Antibody variants against EOG090X0K4K

The target, EOG090X0K4K from Metazoa (residues unprefixed): MATSSNDKPIESSIQAKLSREFAPEHLEILNESYMHNVPKGSETHFKVVVVSNKFENTSLVQRHRMVNELLQNELKTGVHALSIVAKTPSQWENSNKTVDKSPACKGGFGR

The starting antibody Fv (heavy chain H:, light chain L:, each numbered sequentially): VH: QVQLVQSGAEVKKPGASVKVSCKAFGYTFTKHHIHWVRQAPGQGLEWVGWIDPKFGITNYAQKFQGRVTMTRDTSISTAYMELSRLRSDDTAVYYCARKLGGADGLDIWGQGTMVTVSS VL: DIQMTQSPSSVSASVGDRVTIACRASESVGKYLNWYQQRPGKAPQLLIYAASSLHSGVPSRFSGSGSGTDFTLTINSLQPEDFATYYCQQDQILRSTFGGGTKLEIK

The two are predicted to dock like this:
């Protein structure tokens, strides 16, 4: 039996790559395309939440680089905006395990 | 002590299915991927796929798509591989192995499970 | 999937010899290349990960080198316990593959 990756190919690829690379304690892939003027079912705007011990002793800039480099193909082939939440498990615990929605894409940056 | 213990040998007829188990000891089961690798008698290693036990995410080698299903039960720290529509060339030892992370290799291997498909 | 070609398929050598084993990927795998040793009747054991990093407990006579598509495992001063079959494995992205193996036999 196949997974549901045929319906959401980009989301499935992002999920598999983050799982393999970071072995995260917590992983969320949020398709935020609906917040923008794009067709229904588009896979153009994502927020990824990755909580991993692999981020210990790394700066926020380094974490974002690690994720962006891993997902370069998705960024080249369809993903217009990628918002990254990359935390250690202790940072995640201290944050009350919440993630804000990204701002709508109206000439601004996703967060 | 960190180890993976697999279920016992199986003999199956062509067309049947087999489900091999792999129980983890001595580490947090959900923190590491489990890979499945097989070896036909006298042959080399063949990668079958992996599962992320925490999220249930799987990836399979192209030749096994549609015939293999990898699952897990986190409450008993056990991974499973089920191979369906068996044929004689599926006769092999099936290993589970732990991947430590990212660029790391498969550092802990199960003892292997012999699956014999008699033609 | 990425094909891995090992050479030679077998090699005969004496205790004390230096042996090199090559592994070639059909496309770049970066440094995501592992080496395993398998003795007859036993599960494989990890030797080298990330192309050149020695796994804990592995003797320093084993070394790995290479990146991209061409990789080498070197065994300096062979010992009797080193006569086994050796496999490379690429594990770059979502799907992994093994090389065909190299059987190292006593001359």
């Amino acid at each position: 039996m196949a997974t549901s990756s045929n319906d959401k190919p980009i989301e499935s690829s992002i999920q598999a790559k983050l799982s393999r690379e970071f072995a995260p304690e917590h992983l969320e892939i949020l398709n935020e395309s609906y917040m923008h003027n794009v067709p229904k079912g588009s896979e153009t705007h994502f927020k990824v939440v990755v909580v991993s011990n692999k981020f210990e002793n790394t700066s926020l800039v380094q974490r974002h680089r690690m994720v962006n480099e891993l997902l370069q193909n998705e960024l080249k082939t369809g993903v217009h905006a990628l918002s990254i939440v990359a935390k250690t498990p202790s940072q995640w615990e201290n944050s009350n395990k919440t993630v804000d929605k990204s701002p709508a894409c109206k000439g601004g940056f996703g967060r | 002590q960190v180890q993976l213990v697999q279920s016992g040998a199986e003999v199956k007829k062509p067309g049947a299915s087999v489900k091999v188990s792999c129980k983890a000891f001595g580490y947090t089961f959900t923190k590491h991927h489990i890979h499945w690798v097989r070896q036909a008698p006298g042959q080399g290693l063949e990668w079958v796929g992996w599962i992320d036990p925490k999220f249930g995410i799987t990836n399979y080698a192209q030749k096994f798509q549609g015939r293999v299903t990898m699952t897990r039960d986190t409450s008993i720290s056990t991974a499973y591989m089920e191979l369906s529509r068996l044929r004689s060339d599926d006769t092999a030892v099936y290993y589970c192995a732990r991947k430590l992370g990212g660029a790391d290799g498969l550092d802990i291997w199960g003892q292997g499970t012999m699956v014999t498909v008699s033609s | 999937d990425i094909q891995m070609t090992q050479s030679p398929s077998s090699v005969s050598a004496s205790v004390g010899d230096r042996v090199t084993i090559a592994c070639r990927a059909s496309e770049s795998v970066g440094k995501y290349l592992n080496w395993y040793q398998q003795r007859p009747g036993k599960a494989p054991q990890l030797l080298i990960y990330a192309a050149s990093s020695l796994h804990s407990g592995v003797p320093s006579r084993f070394s790995g080198s290479g990146s991209g598509t061409d990789f080498t495992l070197t065994i300096n001063s062979l010992q009797p316990e080193d006569f086994a079959t050796y496999y490379c494995q690429q594990d770059q992205i979502l799907r992994s593959t093994f090389g065909g193996g190299t059987k190292l036999e006593i001359k």

All structures and binding outcomes described here come from computation rather than measurement.

1. In the starting sequence, our first working design, H:Lys31 in CDR-H1 forms a salt bridge with target Glu25, while H:Gly101 in CDR-H3 has no steady contact. What follows from H:K31H with H:G101D?

Prediction: The variant comes out behind, with no reliable placement on the target. Histidine is mostly uncharged, so losing the salt bridge may contribute, though the added aspartate could also matter.

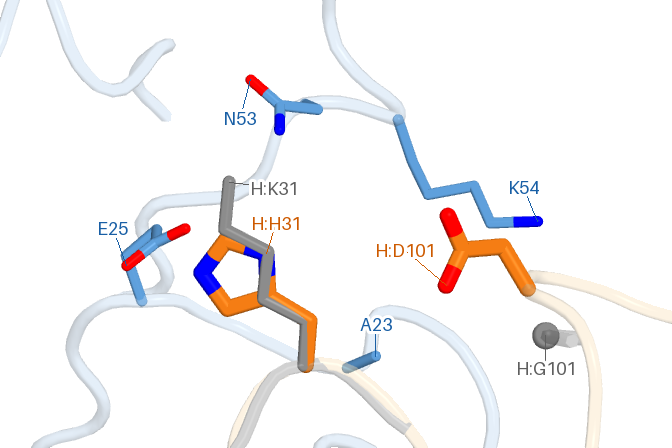
H:K31H and H:G101D are overlaid on the earlier pose near target Ala23, Glu25, Asn53 and Lys54, with old side chains gray, new ones orange and target residues blue. Only one of the repeated predictions is pictured each time, with dashes for its possible hydrogen bonds; the text follows the consensus of the predictions, so the two can differ.

2. In CDR-H2, H:Trp50 rests against Ala16, and H:Phe55 against Pro24 and Leu27. How does H:W50G with H:F55W fare?

Prediction: A weaker binder is expected, and its position is uncertain. Glycine probably leaves a gap over Ala16, while tryptophan may be too bulky for the Pro24 and Leu27 patch.

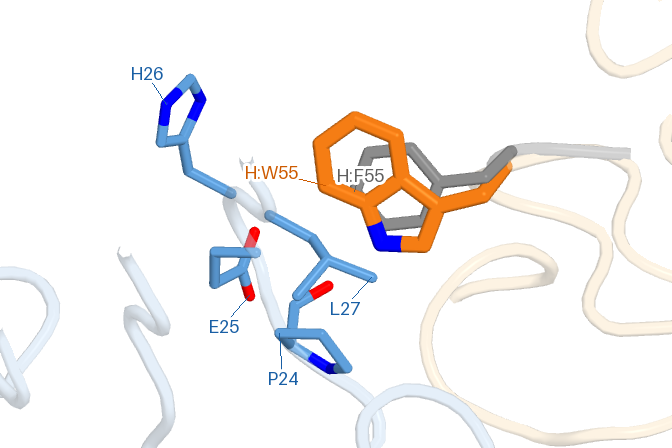
H:F55W is overlaid on the earlier pose beside target Pro24, Glu25, His26 and Leu27.

3. H:Asp52 in CDR-H2 hydrogen-bonds to Ser19, and L:Ile93 in CDR-L3 lies against Lys17. What do H:D52Q and L:I93Y do?

Prediction: Modelled affinity falls, and no dependable complex emerges. Both replacements are longer, which could misalign the hydrogen bond or crowd the target helix.

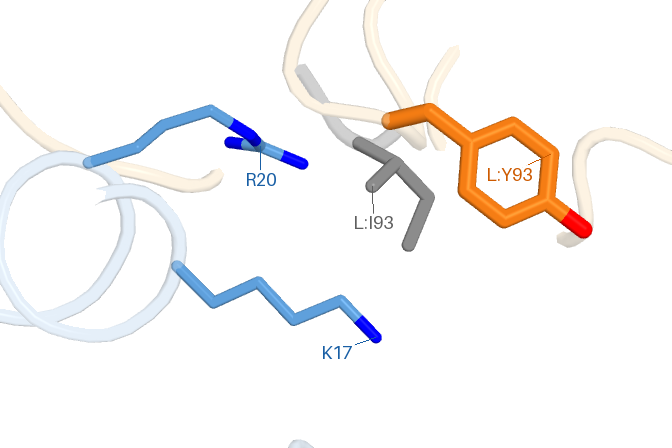
L:I93Y is overlaid on the earlier pose near target Lys17 and Arg20.

4. H:His33 in CDR-H1 hydrogen-bonds to Ser19 and leans on Arg20, while H:Asp104 in CDR-H3 has no lasting contact. What is the effect of H:H33F with H:D104R?

Prediction: The variant comes out ahead and becomes the working design. H:Phe33 covers Ala16, Ser19 and Arg20, while H:Arg104 finds no steady partner. H:Lys31 gains a hydrogen bond to the Ala23 backbone, and H:Phe55 now reaches Ser19. Nonpolar packing along the helix plausibly outweighs the lost hydrogen bond, although the charge reversal may share the credit.

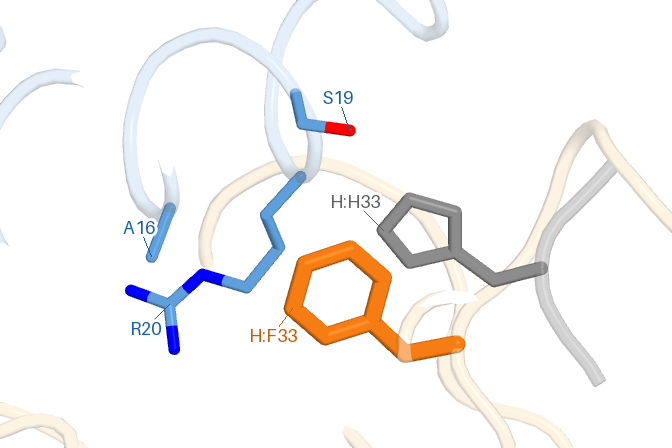
H:H33F is shown with target Ala16, Ser19 and Arg20.

5. H:Phe33 covers that helix, H:Phe55 touches Ser19, Pro24 and Leu27, and H:Gly102 in CDR-H3 shares a backbone-to-backbone hydrogen bond with Arg20. What happens with H:F33Q, H:F55T and H:G102Y?

Prediction: The variant is far inferior by the score and sits differently on the target. H:Gln33 has no steady contact, H:Thr55 meets Glu56, and H:Tyr102 lies against Gln62 and Arg65, hydrogen-bonding to the latter. Removing both phenyl rings probably takes away packing that favored the original site.

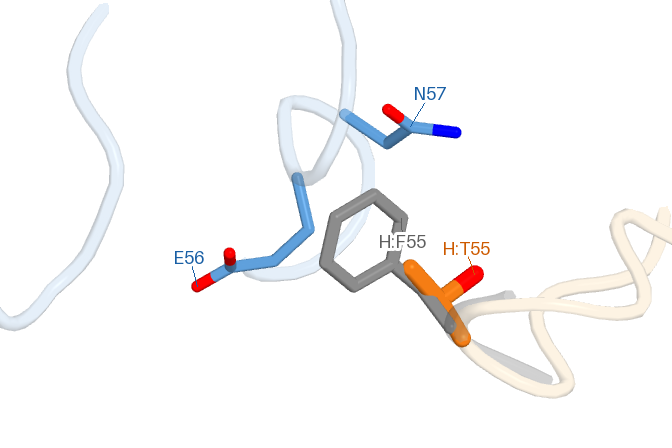
H:F55T is shown near target Glu56 and Asn57, with the old binder laid onto the new pose.

6. In CDR-H2, H:Lys54 contacts Glu25, and H:Ile57 contacts Gln15 and Ala16. L:Tyr32 in CDR-L1 grazes Arg20 and Leu70. How do H:K54V, H:I57F and L:Y32H compare?

Prediction: Computed affinity falls sharply, leaving no trustworthy pose. Valine removes a positive charge beside Glu25, a plausible cost that cannot be separated from the other mutations.

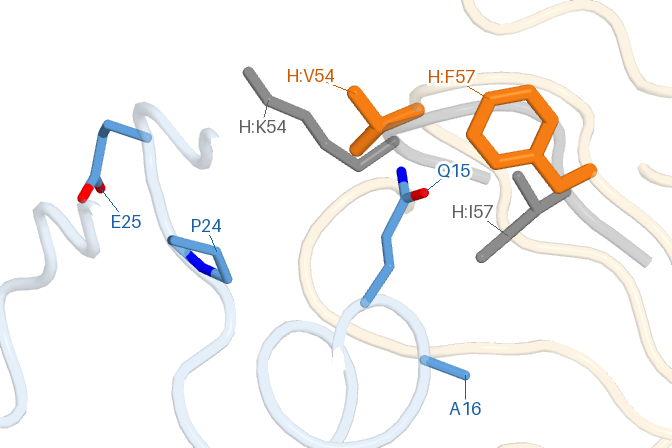
H:I57F and H:K54V are overlaid on the earlier pose near target Gln15, Ala16, Pro24 and Glu25.

7. H:Phe33 and H:Trp50 both touch Ala16, and H:Gly102 bonds to the Arg20 backbone. What comes of H:F33L, H:W50L and H:G102Y?

Prediction: By the model, binding is much less likely, and the placement is unresolved. Leucine is hydrophobic but may not replace a broad aromatic face, and tyrosine may distort the loop at Arg20.

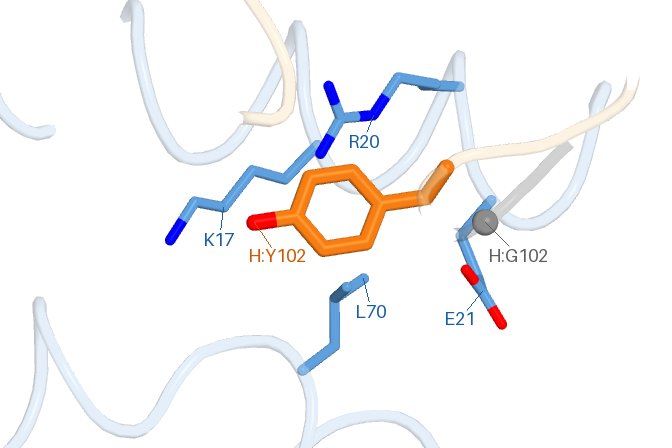
H:G102Y is overlaid on the earlier pose among target Lys17, Arg20, Glu21 and Leu70.

8. H:Lys54 lies along Glu25, and L:Tyr32 brushes Arg20 and Leu70. What do H:K54M and L:Y32F change?

Prediction: A much weaker binder is expected, with no settled orientation. Both mutations roughly preserve shape, suggesting that the lysine's charge, the tyrosine's hydroxyl or both matter.

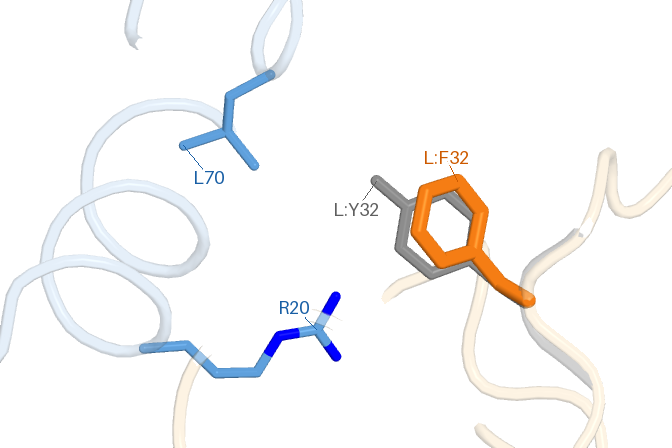
L:Y32F is overlaid on the earlier pose near target Arg20 and Leu70.

9. H:Lys31 engages Ala23 and Glu25, H:Asp52 bonds to Ser19, and H:Gly102 bonds to Arg20. Where do H:K31V, H:D52I and H:G102T leave the design?

Prediction: It comes out far behind, without a credible pose. Valine and isoleucine cannot make the former side-chain polar bonds, and threonine restricts the backbone more than glycine. Any of these could be responsible.

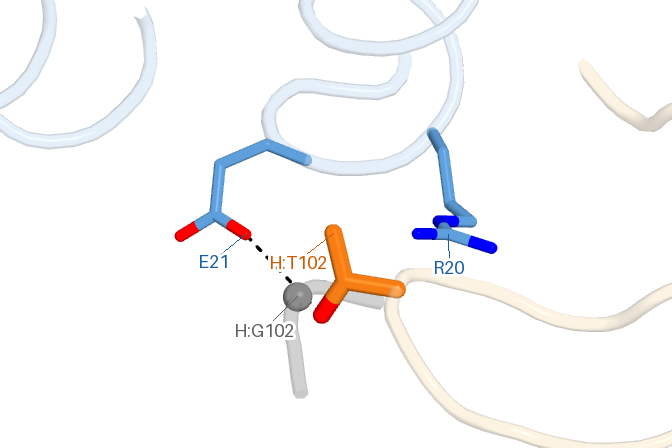
H:G102T is shown with target Arg20 and Glu21.

10. H:Asp52 and H:Phe55 converge on Ser19, with the ring extending to Pro24 and Leu27. L:Gln92 in CDR-L3 only skims Asn73. What about H:D52N, H:F55L and L:Q92L?

Prediction: Modelled affinity drops steeply, and the new contacts cannot be assigned reliably. Asparagine may alter the bond to Ser19, while leucine may cover the adjacent nonpolar patch less fully than phenylalanine.

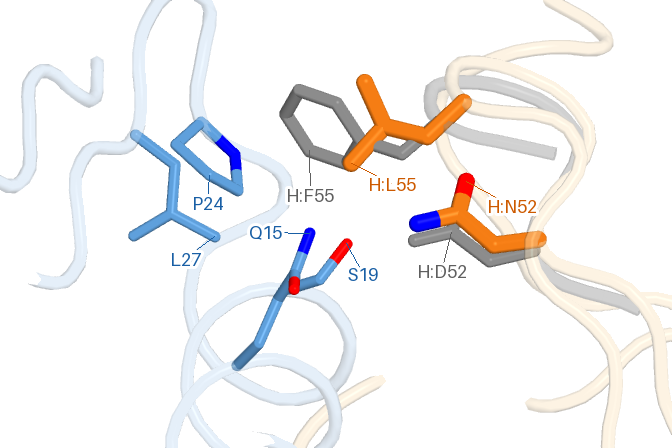
H:F55L and H:D52N are overlaid on the earlier pose near target Gln15, Ser19, Pro24 and Leu27.

11. H:Asp52 bonds to Ser19, whereas L:Ser53 in CDR-L2 has no regular target partner. How does H:D52N do alongside L:S53R?

Prediction: This variant is greatly inferior by the score and cannot be placed with confidence. Every tested replacement of H:Asp52 accompanies a loss, suggesting that Ser19 prefers a short, charged acceptor, though none is tested alone.

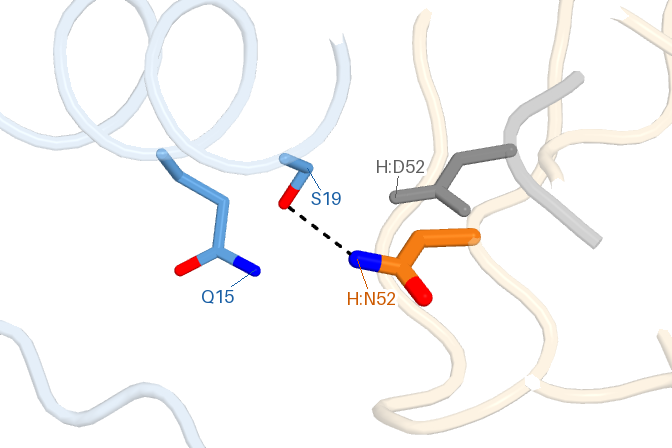
H:D52N is shown with target Gln15 and Ser19.

12. H:Lys31 bonds to Ala23 and Glu25, and H:Phe33 sits over Ala16, Ser19 and Arg20. What results from H:K31L with H:F33Y?

Prediction: The model finds binding far less likely and offers no firm pose. Leucine gives up the lysine's polar bonds, and tyrosine may push a hydroxyl into a closely packed spot.

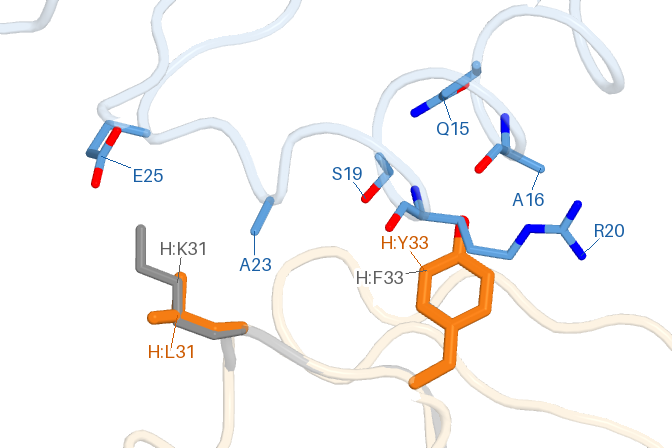
H:F33Y and H:K31L are overlaid on the earlier pose near target Ala16, Ser19, Arg20, Ala23 and Glu25.

13. H:Lys31 holds Ala23 and Glu25. In CDR-H3, H:Lys99 lies against the similarly charged Arg20, and H:Asp107 has no steady contact. What do H:K31Y, H:K99Q and H:D107G bring?

Prediction: Computed affinity rises greatly, and all three mutations enter the working design. H:Tyr31 rests on Ala23 and hydrogen-bonds to Glu25, H:Gln99 stays against Arg20, and H:Gly107 has no steady partner. The pose shifts, bringing L:Ile93 onto Ser13 and L:Leu94 onto Ser12. Neutral glutamine plausibly relieves repulsion while preserving packing, but the individual contributions are unknown.

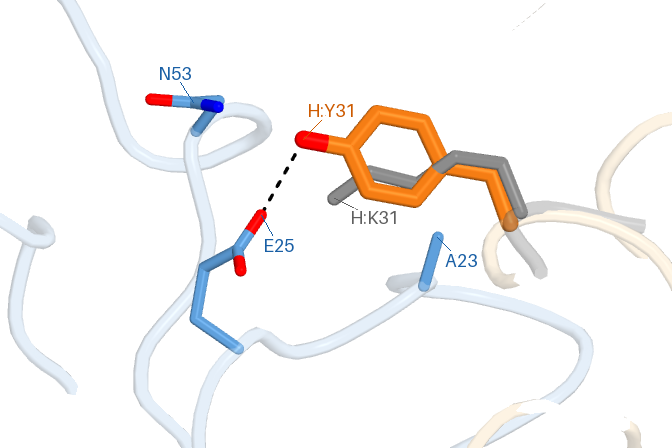
H:K31Y is shown with target Ala23, Glu25 and Asn53.

14. H:Tyr31 bonds to Glu25, H:Gly102 bonds to Arg20, and L:Ile93 now spans Ser13, Ala16, Lys17 and Arg20. How do H:Y31F, H:G102I and L:I93S fare?

Prediction: The variant is expected to bind much more weakly, and its pose is undetermined. Likely costs include the missing hydroxyl at Glu25, a branched residue replacing glycine, and a serine too small to cover the helix.

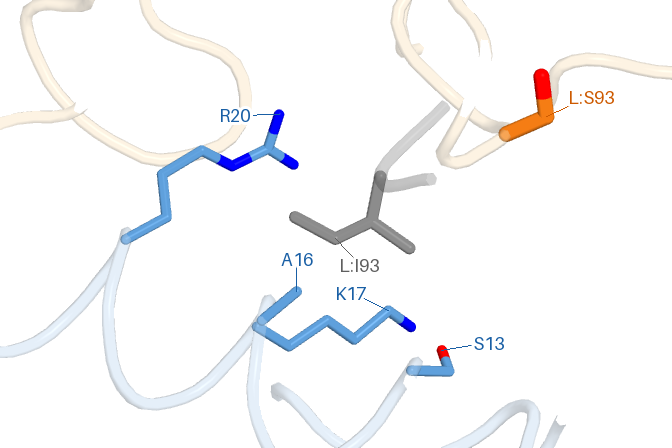
L:I93S is overlaid on the earlier pose beside target Ser13, Ala16, Lys17 and Arg20.

15. H:Lys54 now forms a salt bridge with Glu25 and hydrogen-bonds to its backbone, while H:Gly101 just reaches Arg20. What follows from H:K54V with H:G101D?

Prediction: The pair comes out far behind, with no convincing complex. Valine can make neither of the lysine's bonds. Aspartate might attract Arg20, yet both variants carrying H:G101D lose, perhaps because the loop needs glycine or because each also removes a lysine near Glu25.

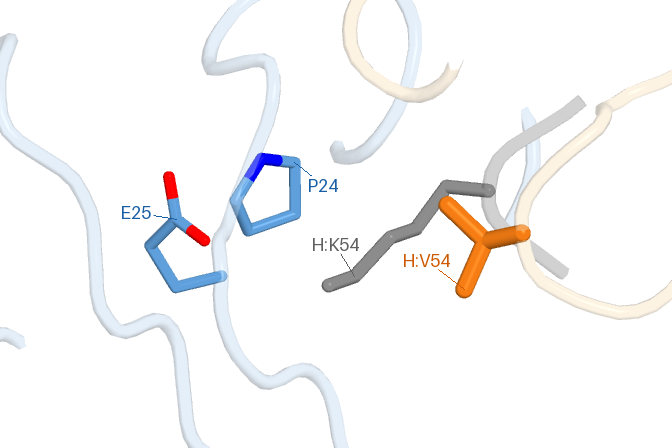
H:K54V is overlaid on the earlier pose near target Pro24 and Glu25.

16. H:Ile57 leans on Gln15, and H:Gly102 keeps its backbone bond with Arg20. What is the effect of H:I57P and H:G102D?

Prediction: Binding becomes much less likely by the model, and no arrangement is well supported. Proline constrains the backbone and aspartate lacks glycine's freedom, so either loop may lose its fit.

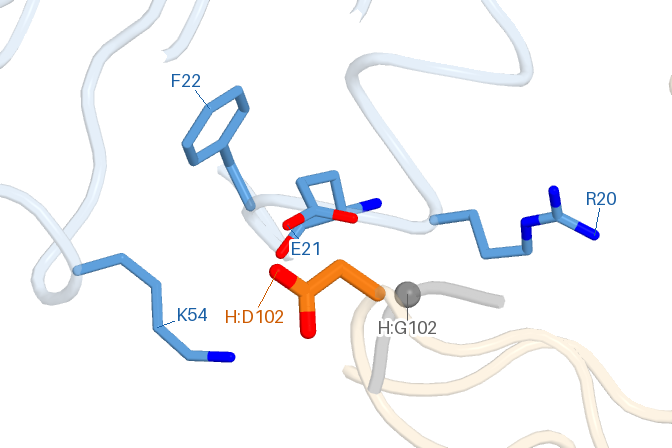
H:G102D is overlaid on the earlier pose near target Arg20, Glu21, Phe22 and Lys54.

17. H:Tyr31 contacts Ala23 and Glu25, and L:Arg95 in CDR-L3 lightly touches Asn6. What happens with H:Y31K and L:R95T?

Prediction: Modelled affinity falls a long way. H:Lys31 only grazes Glu25, L:Thr95 has no steady contact, and L:Ile93 leaves Ser13. Lysine does not recover its earlier salt bridge, suggesting that tyrosine better suits the shifted pose, although L:R95T may also contribute.

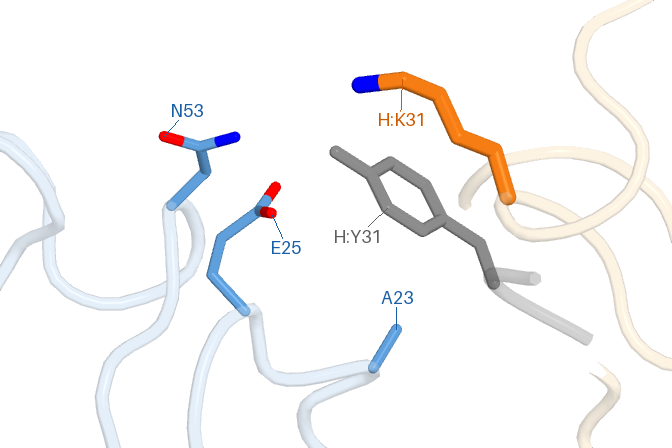
H:Y31K is shown with target Ala23, Glu25 and Asn53.

The best design overall comes from trial 13 and carries H:K31Y, H:H33F, H:K99Q, H:D104R and H:D107G. It comes out far ahead of the start in the prediction, and its interface is modelled with moderate confidence.

Its sequence: VH: QVQLVQSGAEVKKPGASVKVSCKAFGYTFTYHFIHWVRQAPGQGLEWVGWIDPKFGITNYAQKFQGRVTMTRDTSISTAYMELSRLRSDDTAVYYCARQLGGARGLGIWGQGTMVTVSS VL: DIQMTQSPSSVSASVGDRVTIACRASESVGKYLNWYQQRPGKAPQLLIYAASSLHSGVPSRFSGSGSGTDFTLTINSLQPEDFATYYCQQDQILRSTFGGGTKLEIK

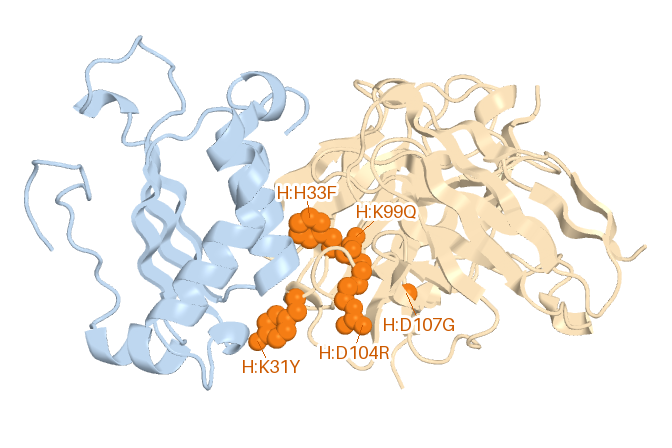
The whole final complex shows the target in pale blue, the binder in pale orange and side chains that differ from the start as orange spheres.

Along the target helix from Ser12 to Arg20, the predictions favor nonpolar coverage: aromatic H:Phe33 and H:Trp50, with aliphatic H:Ile57, L:Ile93 and L:Leu94. H:Phe55 extends that surface to Pro24 and Leu27. They also favor matched polar partners: H:Asp52 for Ser19, H:Asn59 for Ser5, and H:Tyr31 with positively charged H:Lys54 for Glu25. Around Arg20, the preferred arrangement combines neutral H:Gln99, a salt bridge from L:Asp91 and a backbone hydrogen bond from H:Gly102.

The predictions argue against placing a positive charge next to Arg20, removing Glu25's partners, shrinking the aromatic contacts, or replacing H:Asp52, H:Gly101 or H:Gly102. Because every trial combines mutations, these preferences for individual positions remain inferences.